The target was a DUF771 domain-containing protein from Vagococcus, possibly represented here by a single domain. The binding site was a largely helical surface, together with the target's C-terminal tail, and the starting binder was a 70-residue minibinder that faced it with two helices.

Target sequence: MTINEFIDYIEQQLTSKESFYGKAMDDQLARNSRRAPAKRWNEVKMTRVIDKQWKELLTNIYNQIRPNVKKTTEPEDGWIEYIAQDDFVDSINESIYEIEFE

Starting binder sequence: MSKEKKEEIKKLIDEYMSMIITTLDSIKNILSAASNDDDDDDVENRVIVLIVFIRGLIKNLPKRIKKVLS

In silico complex, binder last:
Amino acid sequence: MTINEFIDYIEQQLTSKESFYGKAMDDQLARNSRRAPAKRWNEVKMTRVIDKQWKELLTNIYNQIRPNVKKTTEPEDGWIEYIAQDDFVDSINESIYEIEFE
Amino acid sequence: MSKEKKEEIKKLIDEYMSMIITTLDSIKNILSAASNDDDDDDVENRVIVLIVFIRGLIKNLPKRIKKVLS
Repeated sequence: MTINEFIDYIEQQLTSKESFYGKAMDDQLARNSRRAPAKRWNEVKMTRVIDKQWKELLTNIYNQIRPNVKKTTEPEDGWIEYIAQDDFVDSINESIYEIEFE
Repeated sequence: MSKEKKEEIKKLIDEYMSMIITTLDSIKNILSAASNDDDDDDVENRVIVLIVFIRGLIKNLPKRIKKVLS
């Protein structure tokens, strides 16, 4: 499974994306309020940063998983089997729910 | 405590420690690859999300251990 395939797949399994985006936006708004008025970011730029943060987080999980994925006849089956392990998705969701930017 | 619970807790600790170390390595790689010409906001925001994820892992591990023991 490639990184882009993984991101698409794991996003379907995770329930924590909305919670992450809410907290990340609160953090970006707080940081923006400390910027001088002439240097303030619009919502599009803050959202772009949060998109990159989400992808960075998922890329980090991908790199953690990749050495542990079983090689199988079908290349994606090892990834799907790993992600389907009891408590794996729940553990990731719970850890993301625990995120606090402050 | 039963043998099964001891092994489950050991596995859980090993998994979380591995995730934390991998995430710390990612932070090190981002900082090592950064140059004076890189966008400081980009480097900062990429590092921050990994730091707060490590905090999330640390806060969640005791909760998961408690579930095993209950």

All structures and binding changes were computed, not measured, with each outcome reflecting how a structure prediction model rated the interface. Each mutant was compared with the parent, the best design up to that point, and its mutations were kept only where stated.

The L50Y/F53Y/L57N/R64Y mutant, altered along helix 2, was a much poorer predicted binder than the starting design. Binder Tyr50 added a hydrogen bond to target Glu56, but Tyr53 lost the packing on target Ile96, and Tyr64 gave up salt bridges to target Asp87 and Glu94. New hydrogen bonds, including one from binder Asn57 to target Ser95, apparently did not compensate.

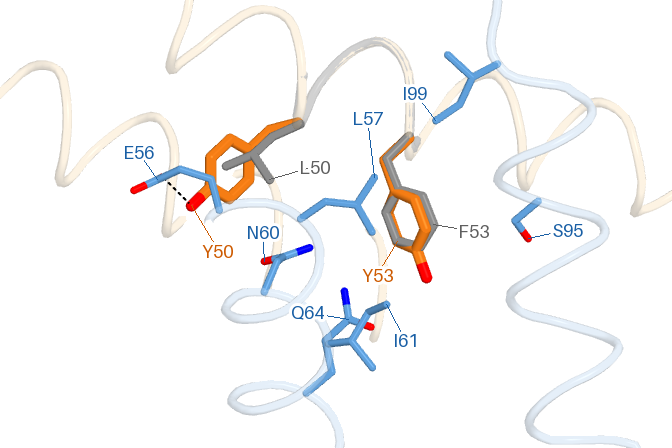
F53Y and L50Y near target Glu56, Leu57, Asn60 and Ile61, with old side chains in gray, new ones in orange and target residues in blue. In every panel, a dashed line is a polar contact in that particular model; only those that persist from model to model count as bonds in the text.

T22Q/L50K/F53Y/R64H was predicted to destabilize the complex severely. Binder Lys50 formed a salt bridge with target Glu56 but no longer packed on target Asn60, and His64 replaced two salt bridges with one hydrogen bond. Binder Gln22 lost a hydrogen bond to target Gln64, while Tyr53 gained one at the expense of nonpolar packing.

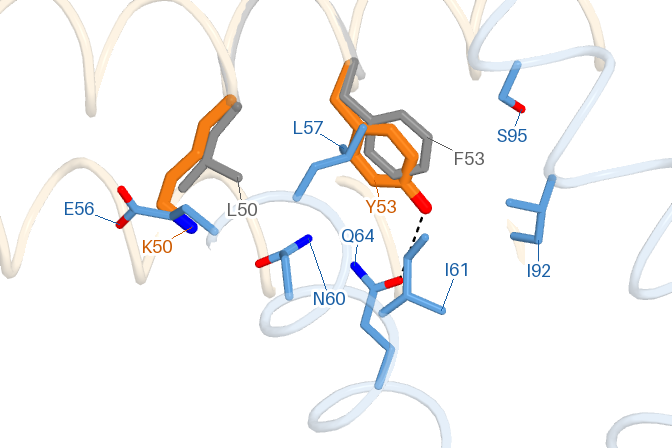
F53Y and L50K beside target Glu56, Leu57, Asn60 and Gln64.

With N36D/R46K/L57S/N60S, predicted binding was improved, and this mutant became the parent. On helix 2, Ser57 hydrogen-bonded to target Ser95 where leucine had only packed, and Ser60 still lay against target Glu94. Binder Lys46 lost the salt bridge to target Glu56, and the loop residue Asp36 made no steady contact. The smaller serines may have let helix 1 settle closer, since its Leu12 and Glu15 now reached target Asp87 and Phe88, although no mutation was tested alone.

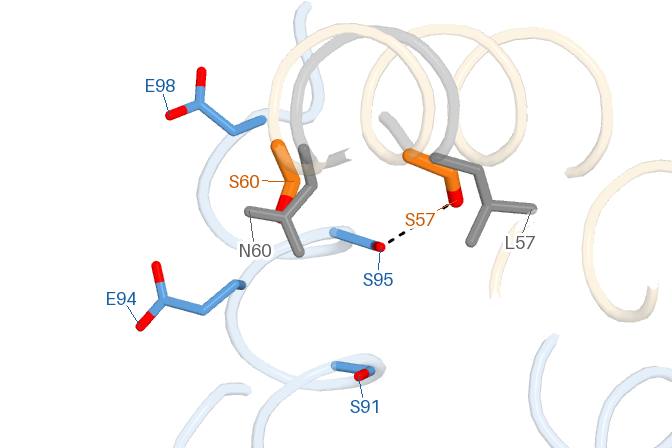
N60S and L57S opposite target Ser91, Glu94, Ser95 and Glu98.

L50V/F53V sharply reduced predicted binding. Binder Leu50 had rested on target Glu56 and Asn60, and Phe53 on target Leu57, Ser95 and Ile96. Val50 only grazed the target, Val53 lost the latter two contacts, and the binder adopted a different pose. Two valines were probably too short to fill the middle of the interface.

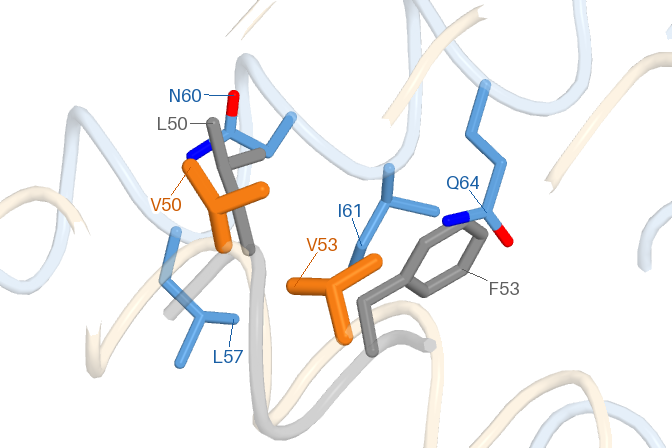
F53V and L50V near target Leu57, Asn60 and Ile61, with the old binder superimposed on the new pose.

E15F/Y16I/T22Q/I30H, confined to helix 1, gave a poorer predicted binder. Binder Phe15 reached target Ile92 and His30 hydrogen-bonded to target Glu56, but Ile16 lacked the tyrosine's contact with target Ser91. Binder Leu12 and Arg64 also lost their contacts with target Asp87, suggesting that this end of the interface had loosened.

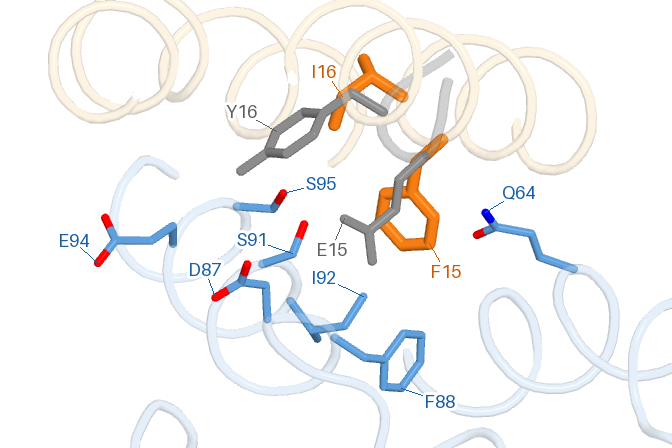
E15F and Y16I near target Asp87, Phe88, Ser91 and Ile92.

Predicted binding fell steeply with S26P/K46A/I48T/L50E. Binder Glu50 put a negative charge beside target Glu56, and Ala46 was too short to pack well there. Pro26 lost the serine's hydrogen bond to target Asn60 and may have strained helix 1. Binder Thr48 gained a hydrogen bond to target Arg31, evidently too little to offset the other changes.

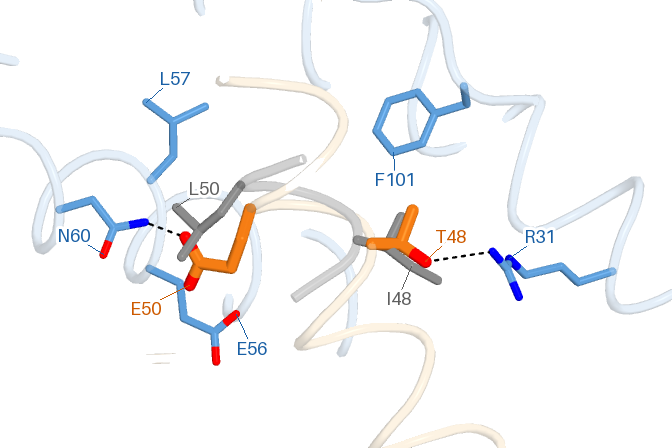
L50E and I48T with target Arg31, Glu56, Asn60 and Phe101.

E15L/M19I/F53Y/G56A left predicted binding essentially unchanged. Binder Leu15 stayed on target Phe88, Ile19 moved from target Gln64 to Ile92, and Tyr53 and Ala56 both packed on target Ile99, while some packing on target Glu94 and Glu98 was lost. Tyrosine could thus be accommodated at binder position 53, which suggested that the earlier losses owed more to the accompanying mutations.

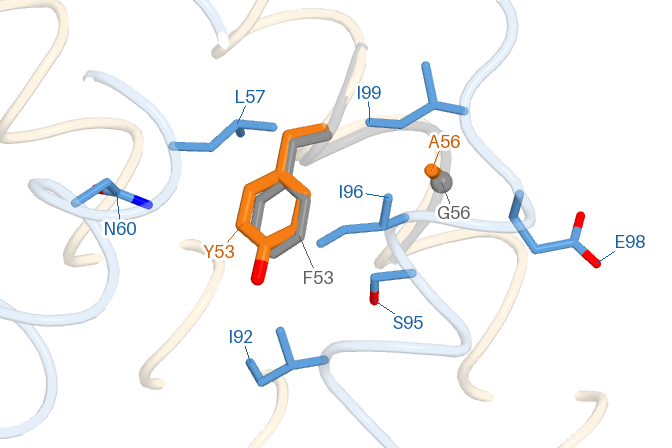
F53Y and G56A against target Leu57, Ser95, Ile96, Glu98 and Ile99.

I48F/L50F/V52L/G56V was predicted to destabilize the complex strongly. Binder Phe48 and Phe50 kept their predecessors' partners, but Leu52 lost target Phe101, the pose shifted, and helix 1 lost contacts with target Asp87 and Phe88. Four larger side chains together probably overfilled the face of helix 2.

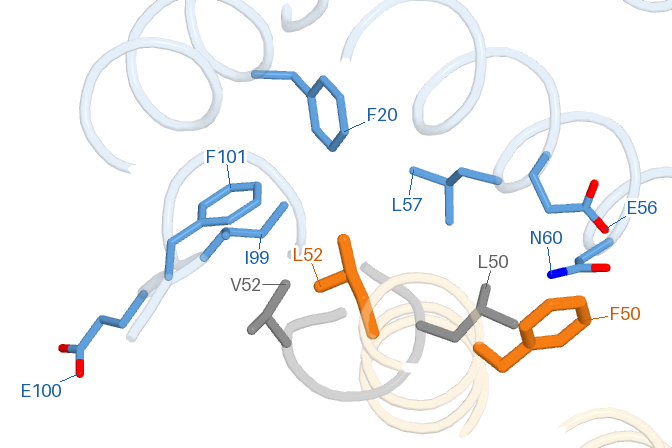
V52L and L50F near target Glu56, Asn60, Ile99 and Phe101.

The I30K/R64N mutant was a poorer predicted binder. Binder Arg64 had formed a salt bridge with target Asp87, hydrogen-bonded to Ser91 and packed on Asp90 and Glu94, whereas the shorter, neutral asparagine scarcely reached Glu94. That loss likely outweighed the new salt bridge from binder Lys30 to target Glu56.

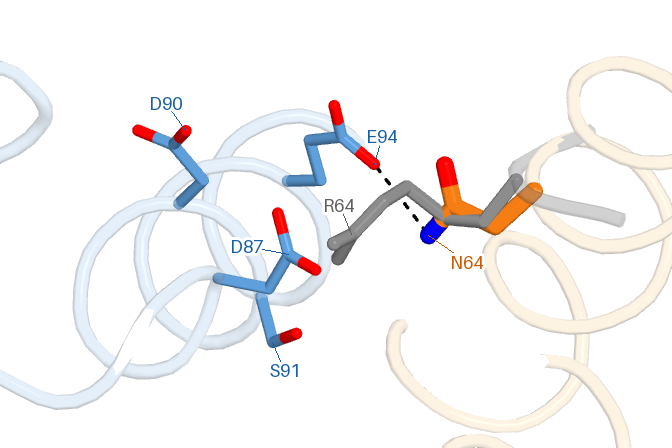
R64N facing target Asp87, Asp90, Ser91 and Glu94.

E8K/E15L was predicted to stabilize the complex and was adopted as the parent. On helix 1, Glu8 had sat close to the like-charged target Asp87, and lysine turned this into a salt bridge. Binder Leu15 gave up a hydrogen bond to target Ser91 but packed on both Asp87 and Phe88. Removing two acids near an acidic patch plausibly helped. E15L had earlier appeared in a neutral mutant, hinting at a role for Lys8 without isolating it.

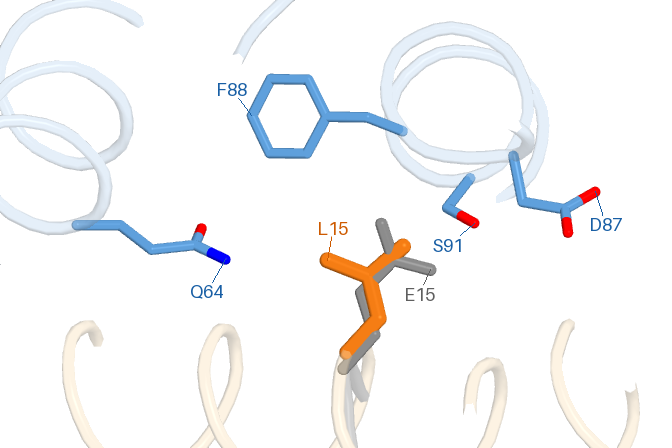
E15L beside target Asp87, Phe88 and Ser91.

Predicted binding was about the same with M19S/R55E/K59R/K63R. Binder Arg59 and Arg63 maintained salt bridges to the target's glutamates, with Arg63 also reaching Glu94. These contacts may have balanced the approach of binder Glu55 to target Glu102 and the reduced packing of Ser19 on target Gln64.

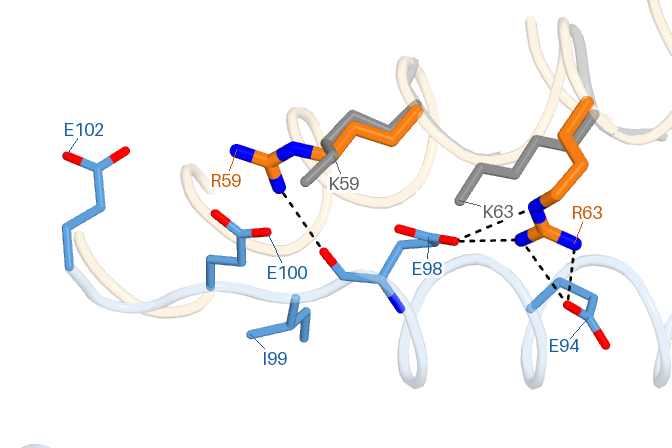
K59R and K63R among target Glu94, Glu98 and Glu100.

K8M/L15F/F53M/R64K produced a far poorer predicted binder. Binder Met53 kept the phenylalanine's partners and Phe15 reached target Ser91 and Ile92, but positions 8, 12, 15 and 64 all lost contact with target Asp87. Losing both salt bridges to that residue was a likely cause. Binder Lys64 retained the positive charge but did not reproduce the arginine's pairing.

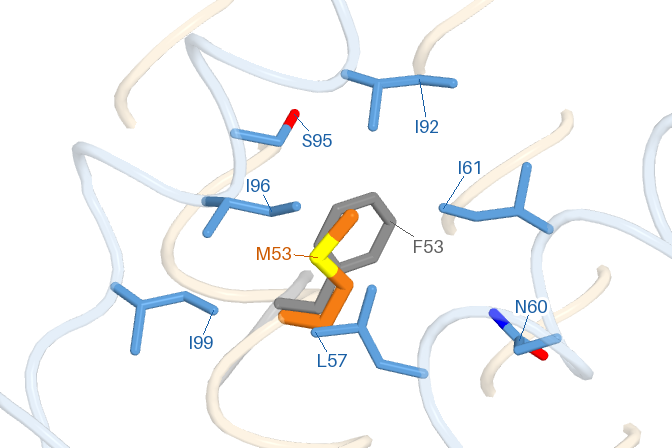
F53M against target Leu57, Ser95 and Ile96.

V52A/F53Y made no appreciable difference to predicted binding. Binder Tyr53 packed on target Leu57, Ser95 and Ile96 just as phenylalanine had. Ala52 lost target Ile99 but kept Phe101, which binder Val49 now also touched, perhaps making up for the smaller side chain.

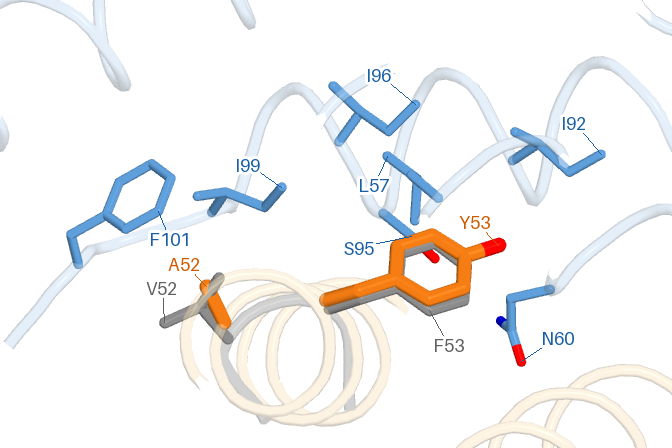
F53Y and V52A near target Leu57, Ile96, Ile99 and Phe101.

For I30L/R55Q, predicted binding was effectively unchanged. Either side chain at binder position 30 only brushed target Glu56. Binder Gln55 lost the arginine's hydrogen bond to the backbone of target Glu100, a contact that therefore appeared dispensable.

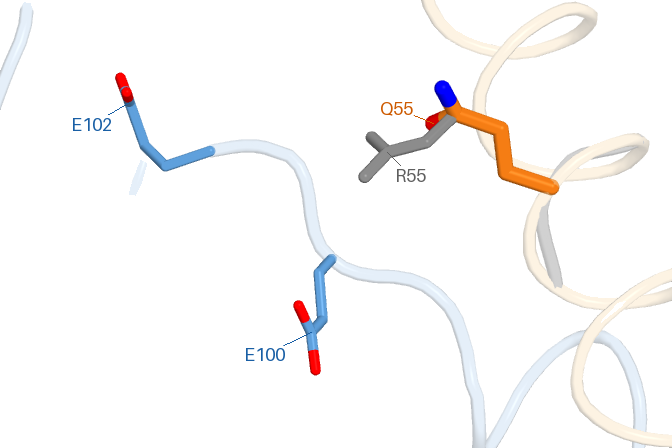
R55Q next to target Glu100 and Glu102.

M19Y/T22R/V52I/K59R greatly reduced predicted binding. Binder Tyr19 made new contacts with target Phe88, Ser91 and Ile92, but Arg22 lost the threonine's packing on target Asn63, and binder Ile48 left target Phe101. Ile52 kept its partners, and K59R had been tolerated before. Crowding along helix 1 was possible, though the contacts did not explain so large a drop.

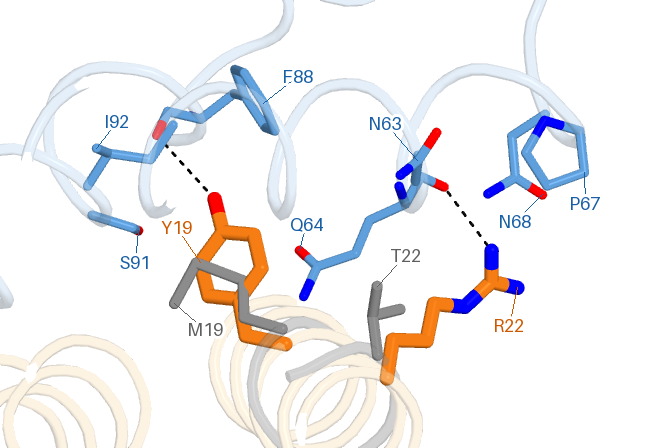
M19Y and T22R near target Asn63, Gln64, Phe88 and Ile92.

Y16F/I48M/F53M/R64I was predicted to destabilize the complex. Binder Phe16 and Met53 preserved the existing packing, whereas Met48 lost target Phe101 and the nonpolar Ile64 could not pair with target Asp87. Those two losses were the likeliest causes.

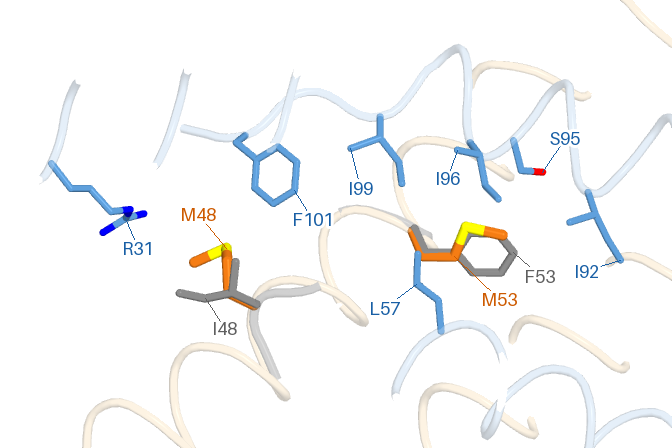
F53M and I48M with target Leu57, Ile96, Ile99 and Phe101.

The N45H/L50I mutant was a much poorer predicted binder. Binder His45 still contacted target Val49 and Gln53, and Ile50 still packed on target Glu56 and Asn60, so the contacts offered no explanation. Every mutant that replaced binder Leu50 had fared much worse, suggesting that its exact shape mattered, although it was never changed alone.

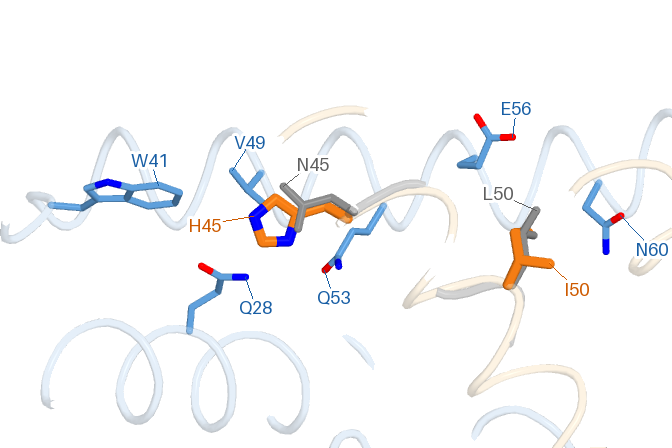
N45H and L50I near target Val49, Gln53, Glu56 and Asn60.

The best design overall was E8K/E15L/N36D/R46K/L57S/N60S, a better predicted binder than the starting design, with a confidently modelled interface.

Final binder sequence: MSKEKKEKIKKLIDLYMSMIITTLDSIKNILSAASDDDDDDDVENKVIVLIVFIRGSIKSLPKRIKKVLS

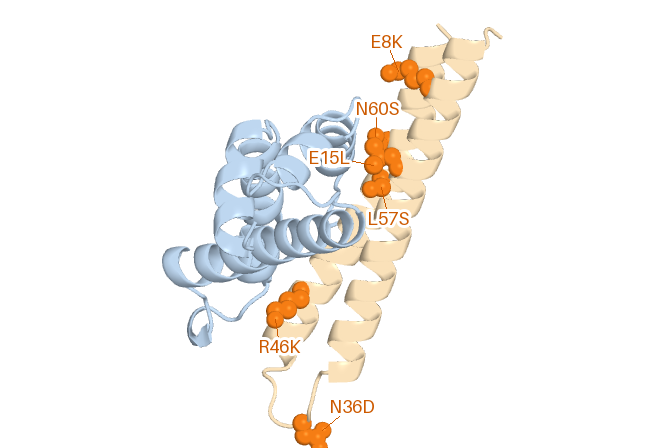
The final complex, with the target in pale blue, the binder in pale orange and side chains that differ from the start as orange spheres.

Taken together, the predictions favored a closely fitted nonpolar center on helix 2. This comprised binder Leu50 against target Glu56 and Asn60, phenylalanine or tyrosine at position 53 over target Leu57 and Ile96, and Ile48 with a small residue at position 52 against target Phe101. Serines at binder positions 57 and 60 suited the surface around target Glu94 and Ser95. Helix 1 contributed Leu15 on target Phe88, an aromatic residue at position 16 on target Ser91, Thr22 on target Asn63 and Gln64, and hydrogen bonds from Thr23 and Ser26 to target Asn60.

At the acidic edge of the site, the predictions favored positive charge, with binder Lys8 and Arg64 on target Asp87 and lysine or arginine at positions 59 and 63 facing target Glu98 and Glu100. They disfavored mutants that replaced binder Leu50 or Arg64, lost contact with target Asp87, or shrank or enlarged several central side chains at once. Because every mutant combined mutations, these preferences for individual positions remained inferences.